The target is a tail fiber assembly protein: MQVRNPKYNAVGSVDCEIEHEVFGWIPFTASPDDVEESGRLIYAAIMAGEHGEIAAYEPPPAPVYTREEIEALRARAYADPITGSDRMFAEASRMQLMGEEGWEAVRDAAIVRYNEIREQYPLPAV

The starting design is a 65-residue minibinder: SEEEEKFKFYSREFLKIGRRWFRHNPDEPEKFREFVIRVIMRKGLPESMSKEIFEEVMRRLKEEQ

The two are predicted to dock like this:
């Protein structure tokens, strides 16, 4: 069995390629607890160094959001009917207009929630 | 026909590989798709066949869930 390009993945298994008699090199994930014996044997051979050094895990690049995408995420969060800040600002305004006590506390909580949403979805630099 | 027999053969063989692939990589269908295309093109077969095979394999995998 030929194996090439062994590389750790995020969960500690080893991604590689194996030579298939029909398809040539095919993608393969080797782990020590594979339900298939052949997978466990390939993992053991890789760990024993039979197929060269195992490349370190390379995490995928973090997604890069545009300003427009962040603004859209924020807008949806502000408007959420349960967890959004828009409904809290509206409640505070109604309470104030109707002379209800405690409108300032609702306003202050709305501001806190508004800022939490902005922190959760920060605008890109510059 | 010869084309139909090749389609059946490759679909079955790719299904075997796909079962294992998606067990370990459930969120990476595009890498599997690129693999199918690469193999079919290397065998000198039409690119349209690679699409048909991939779609058939994904359909059968979904049925097995």
């Amino acid at each position: 069995m030929q194996v090439r390009n062994p590389k750790y993945n995020a969960v500690g298994s080893v991604d590689c390629e194996i030579e298939h008699e029909v398809f040539g090199w095919i993608p393969f994930t080797a782990s020590p607890d594979d339900v298939e014996e052949s997978g466990r044997l390939i993992y053991a051979a890789i760990m024993a160094g039979e197929h060269g050094e195992i490349a370190a895990y390379e995490p995928p690049p973090a997604p890069v959001y545009t300003r427009e995408e962040i603004e859209a995420l924020r807008a949806r969060a502000y408007a959420d009917p349960i967890t959004g800040s828009d409904r809290m600002f509206a409640e505070a305004s109604r309470m104030q207009l109707m002379g209800e006590e405690g409108w300032e506390a609702v306003r202050d909580a709305a501001i806190v929630r508004y800022n939490e949403i902005r922190e959760q979805y920060p605008l890109p630099a510059v | 026909s010869e084309e139909e027999e090749k389609f059946k053969f490759y679909s079955r063989e790719f299904l075997k590989i796909g079962r294992r692939w998606f067990r370990h990589n459930p969120d990476e269908p595009e890498k599997f798709r690129e693999f199918v295309i690469r193999v079919i093109m290397r065998k000198g077969l039409p690119e349209s066949m690679s699409k048909e095979i991939f779609e058939e394999v994904m359909r059968r995998l979904k049925e097995e869930q």

The target site has a largely hydrophobic part, formed by loop residues V22 and F23 and strand residues I26, P27 and F28. Its polar part includes D15 and T29 on strands and the acidic loop residues D34 and E36. The binder meets this surface with its first two helices and the loop between them.

All structures and outcomes here are computed rather than measured, so every statement about binding is a prediction. Each mutant is made from, and compared with, the best design so far, called the parent sequence.

## Mutant 1: N25->S

Binder N25, in the loop after helix 1, hydrogen-bonds to target T29. In the modelled complex, the N25->S mutant binds less favorably than the parent sequence. No reliable pose emerges, but serine may be too short to keep the bond.

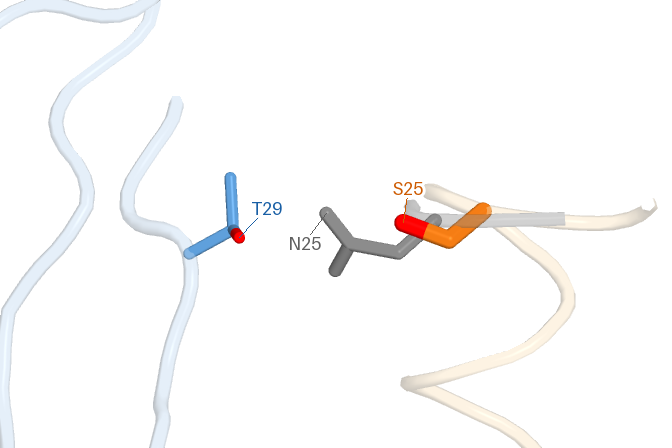
N25->S beside target T29, with the old side chain gray, the new one orange and target residues blue. The close-ups each come from a single predicted structure, whose polar contacts are dashed; the text follows the consensus of the predictions, so the two can differ.

## Mutant 2: F35->V

On binder helix 2, F35 rests against target I26 and P27. With F35->V, predicted binding ends up about the same, and phenylalanine stays. Valine touches only P27, while binder I17 gains a contact with target H20 that may offset the loss.

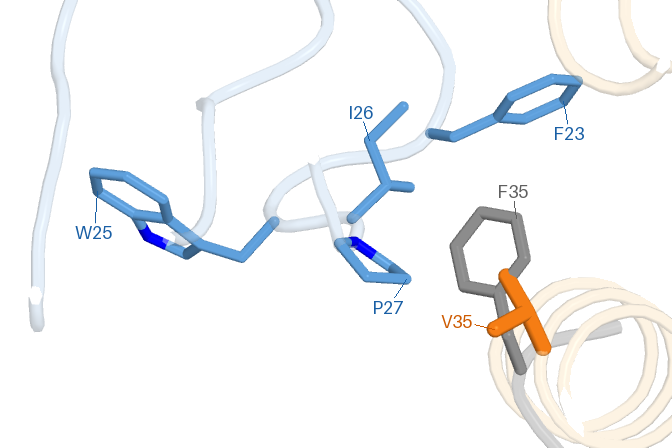
F35->V with target F23, W25, I26 and P27.

## Mutant 3: N25->G

This replacement removes the binder side chain that bonds to target T29. With N25->G installed, the design is expected to be an inferior binder. Its placement is uncertain; losing the bond and loosening the loop could both contribute.

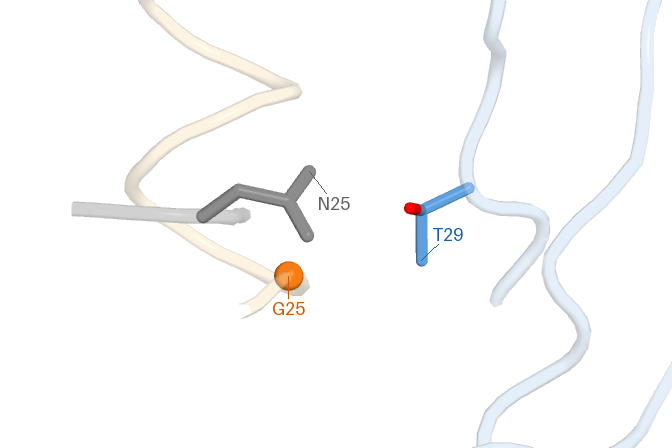
N25->G beside target T29.

## Mutant 4: I17->K

Binder I17, on helix 1, lies against target F23 and I26. Carrying I17->K, the binder is predicted to be weaker than the parent sequence. The model settles on no clear pose, plausibly because burying a charge between hydrophobic side chains is costly.

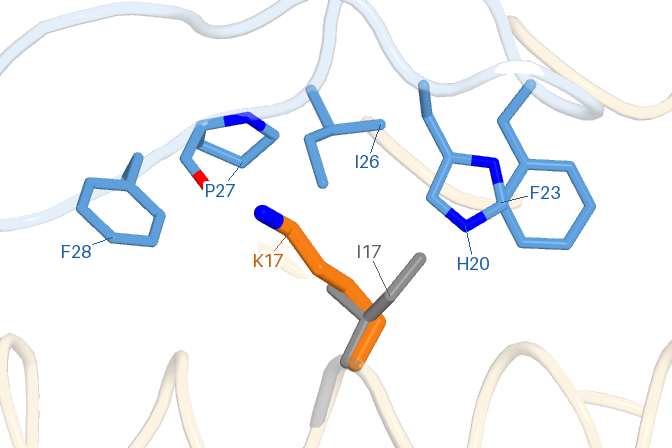
I17->K laid onto the parent's pose, near target H20, F23 and I26.

## Mutant 5: R23->K

Late in helix 1, binder R23 forms salt bridges with target D34 and E36. The prediction for R23->K is a loss in affinity. The new contacts are uncertain, but lysine keeps the charge, which suggests that arginine's reach or its branched guanidinium group matters.

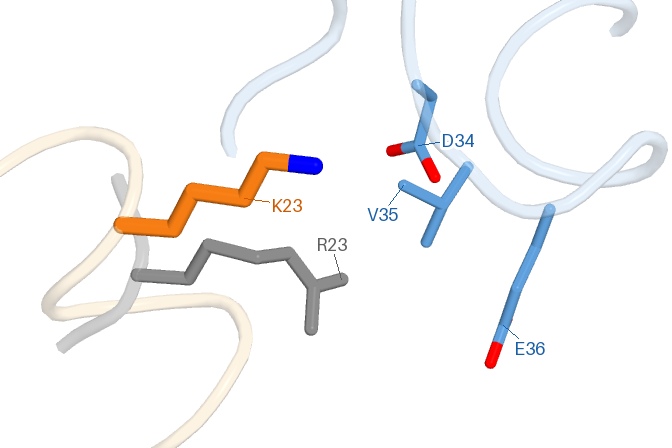
R23->K with target D34, V35 and E36.

## Mutant 6: F35->Y

This replacement adds a hydroxyl to the binder ring that contacts target I26 and P27. As modelled, the F35->Y mutant binds less favorably than the parent sequence. It has no dependable pose. Since valine is tolerated, the position may prefer a nonpolar residue or lack room for the hydroxyl.

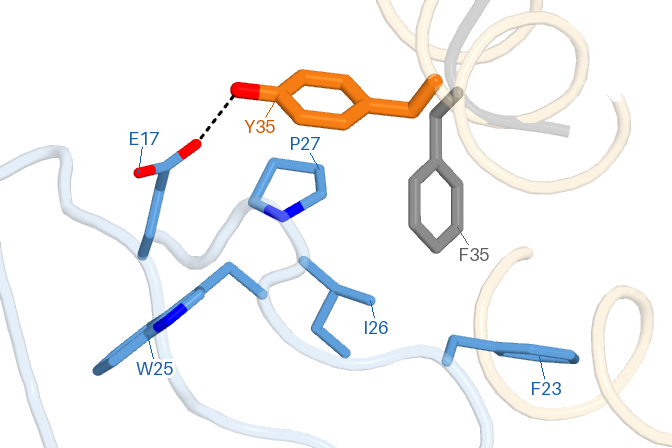
F35->Y among target E17, F23, W25, I26 and P27.

## Mutant 7: E13->F

Binder E13, on helix 1, leans against target F23. As for E13->F, the binder ends up with worse predicted binding. Pairing two aromatic rings sounds attractive, but the mutant cannot be placed reliably, and the known contacts do not explain the loss.

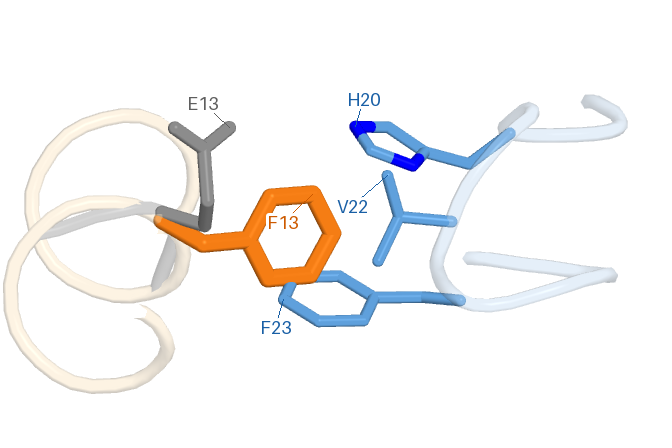
E13->F overlaid on the parent's pose, with target H20, V22 and F23.

## Mutant 8: I17->E

Here an acid replaces the binder isoleucine touching target F23 and I26. With I17->E installed, the design is predicted to be an inferior binder. Its pose is unresolved. Both charges now fare poorly here, pointing to a need for hydrophobic character.

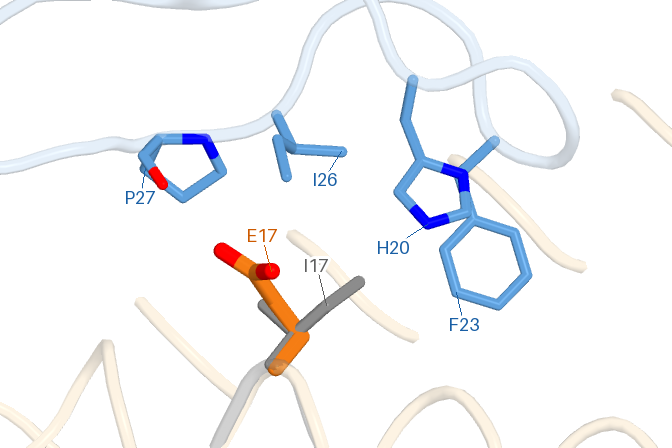
I17->E laid onto the parent's pose, near target H20, F23, I26 and P27.

## Mutant 9: R23->N

A short, neutral amide replaces binder R23, the partner of target D34 and E36. Carrying R23->N, the binder is expected to be weaker than the parent sequence. No trustworthy pose results, and asparagine's inability to form salt bridges is a likely cause.

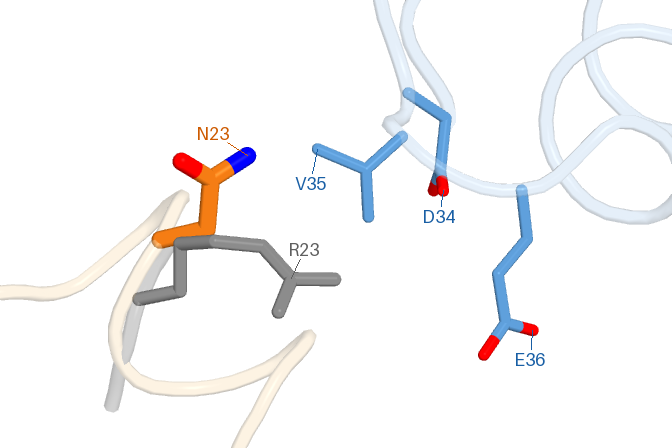
R23->N with target D34, V35 and E36.

## Mutant 10: R42->K

Binder R42, on helix 2, only grazes target F23. The computed verdict on R42->K is no real difference, so arginine stays. Lysine makes no lasting target contact, and one long, positive side chain seems able to stand in for the other.

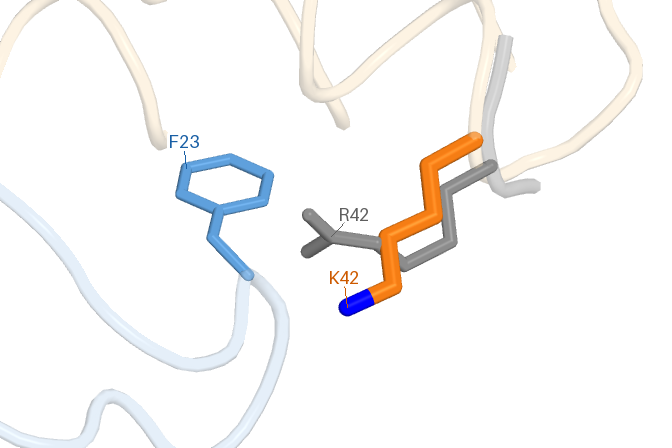
R42->K near target F23.

## Mutant 11: N25->K

This replacement trades binder N25, which bonds to target T29, for a longer, positive residue. In the modelled complex, the N25->K mutant binds more favorably and becomes the parent sequence. K25 forms a salt bridge with target D15, and binder K43 gains packing against target F23. The new charge pair, unavailable to serine or glycine, probably more than repays the lost hydrogen bond.

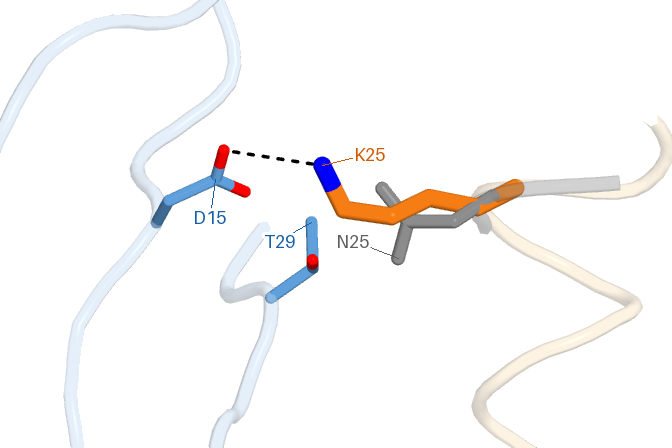
N25->K with target D15 and T29.

## Mutant 12: S50->G

Binder S50 sits in helix 3 and has no persistent contact with the target. With S50->G, predicted binding ends up better, and the replacement is carried forward alongside K25. Glycine does not engage the target either, so the contacts leave this gain unexplained.

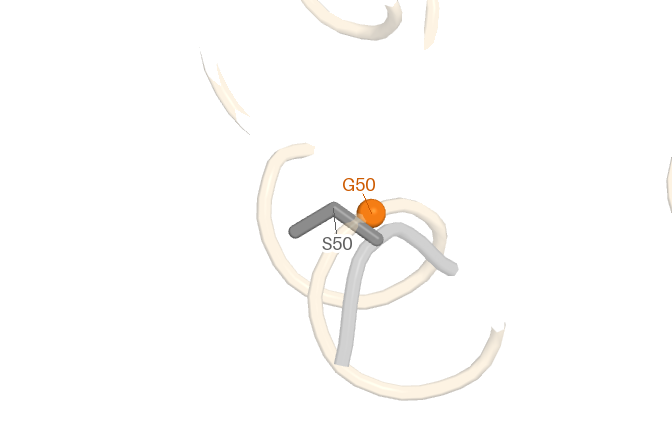
S50->G, with no target residue close enough to draw.

## Mutant 13: R20->K

From helix 1, binder R20 lies against target F28, hydrogen-bonds to the backbone of T29 and forms salt bridges with D34 and E36. With R20->K installed, the design is predicted to be a far inferior binder. No convincing pose is found. Lysine's single amino group probably cannot serve all the partners that a broad, flat guanidinium does.

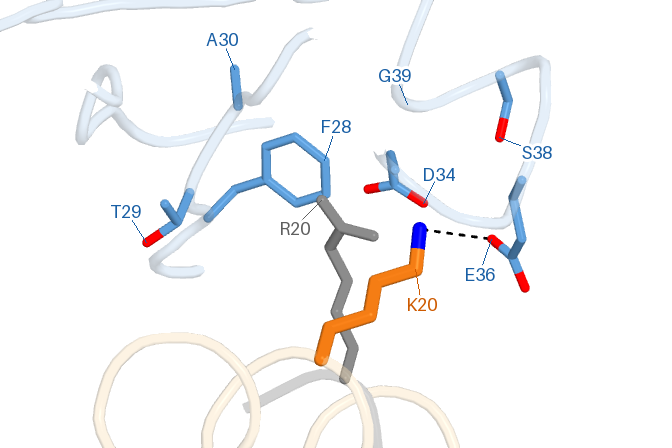
R20->K amid target F28, T29, D34 and E36.

## Mutant 14: K25->R

Binder K25 now pairs with target D15. Carrying K25->R, the binder is computed to be weaker than the parent sequence. Yet arginine keeps that salt bridge and adds a hydrogen bond to target T29. The contacts do not account for the loss, a reminder that an extra interaction need not improve a design.

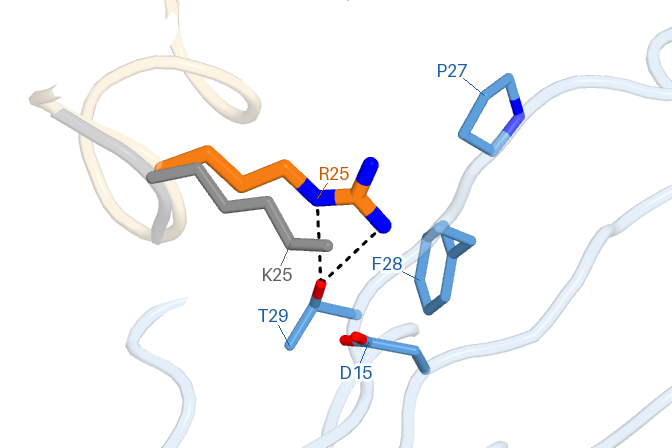
K25->R with target D15, P27, F28 and T29.

## Mutant 15: I17->W

This replacement puts a large aromatic ring where binder I17 meets target F23 and I26. The prediction for I17->W is a large loss in affinity. Tryptophan reaches target I18, H20, F23, I26 and F28, and binder E13 gains target V22. However, binder Y10, W21 and H24 lose their packing against target F23, P27 and T29, respectively. The bulky ring probably props the rest of helix 1 away from the surface.

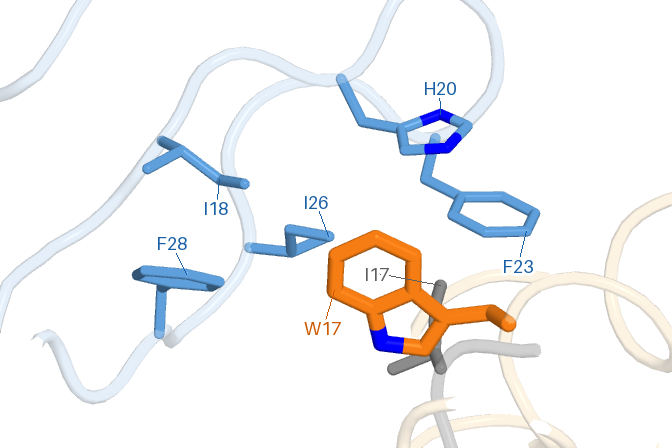
I17->W among target I18, H20, F23, I26 and F28.

## Mutant 16: R20->E

Here the charge is reversed at binder R20, which engages target F28, T29, D34 and E36. As modelled, the R20->E mutant binds far less favorably than the parent sequence. Its position on the target is uncertain, but glutamate would likely be repelled by the acidic loop.

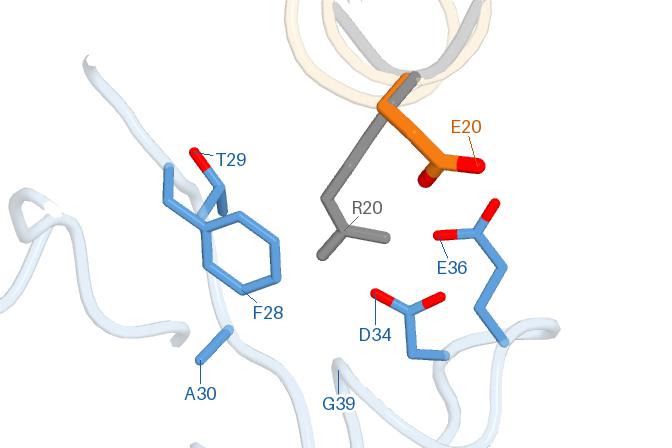
R20->E overlaid on the parent's pose, with target F28, T29, D34 and E36.

## Mutant 17: R42->Y

In the current parent sequence, binder R42 hydrogen-bonds to the backbone of target F23. As for R42->Y, predicted binding ends up far worse. Tyrosine finds no stable target contact, and neighboring binder K43 loses its packing against target V22. A rigid, uncharged ring may disturb this edge of the interface in a way that lysine does not.

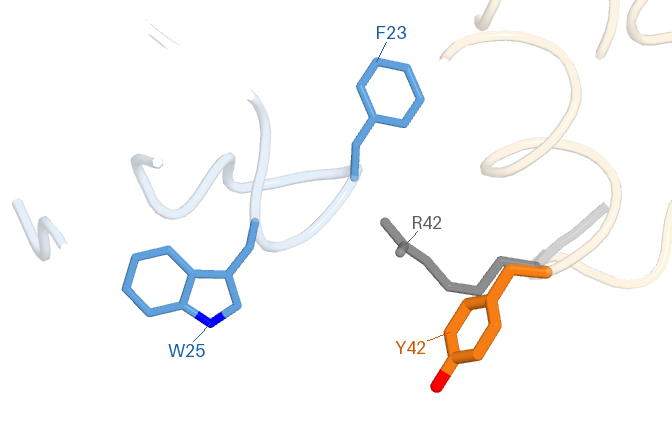
R42->Y near target F23 and W25.

## Mutant 18: R42->W

A still larger ring replaces binder R42, which bonds to the target F23 backbone. With R42->W installed, the design is expected to be a far inferior binder. It yields no reliable pose. Added bulk, lost charge or both could be responsible.

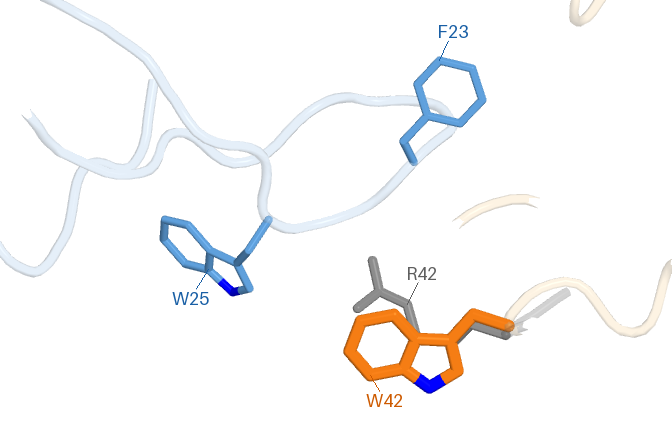
R42->W near target F23 and W25.

## Mutant 19: F14->L

Binder F14, on helix 1, presses against target F23. Carrying F14->L, the binder is predicted to be stronger than the parent sequence, and the replacement is kept. Leucine still touches target F23, while binder I17 gains target H20 and binder K43 loses its contact with F23. The smaller side chain may let helix 1 settle more comfortably.

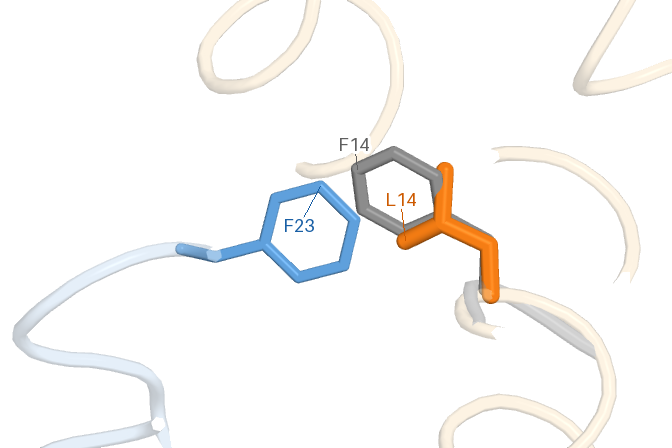
F14->L beside target F23.

## The best design and what the target favors

The best design carries F14->L/N25->K/S50->G: SEEEEKFKFYSRELLKIGRRWFRHKPDEPEKFREFVIRVIMRKGLPESMGKEIFEEVMRRLKEEQ

It is predicted to bind far better than the starting design, and its interface is modelled with confidence.

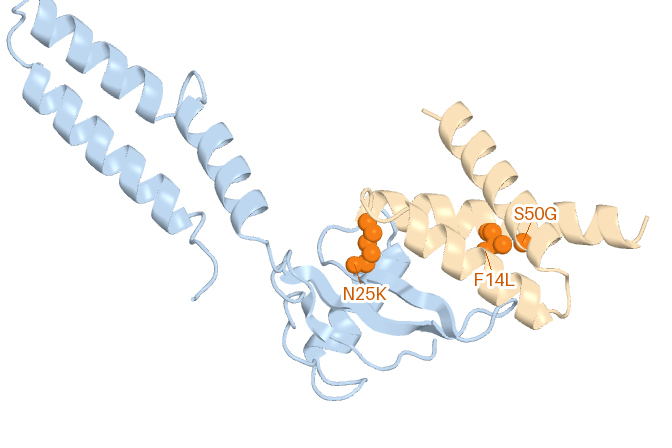
The final complex, with the target pale blue, the binder pale orange and side chains that differ from the start as orange spheres.

The predictions favor well-fitted, mostly hydrophobic packing around target F23, supplied by binder Y10, E13, L14, I17 and V39. Leucine is preferred to phenylalanine at binder position 14, and isoleucine to a charge or tryptophan at 17. Binder F9, Y10 and K43 cover target V22, while W21 and F35 meet target P27. Position 35 accepts either phenylalanine or valine.

On the polar side, the predictions favor particular positive residues: arginine at binder position 20 for target D34 and E36, arginine at 23 for the same acidic loop, and lysine at 25 for target D15. Binder H24 adds contacts with target T29 and D34. Glycine is favored at binder position 50, for reasons the contacts do not reveal.

The predictions argue against treating lysine and arginine as interchangeable at binder positions 20, 23 and 25, and against phenylalanine at 13 or tyrosine at 35. Above all, they disfavor replacing R20, putting tryptophan at 17 or placing a large aromatic residue at 42.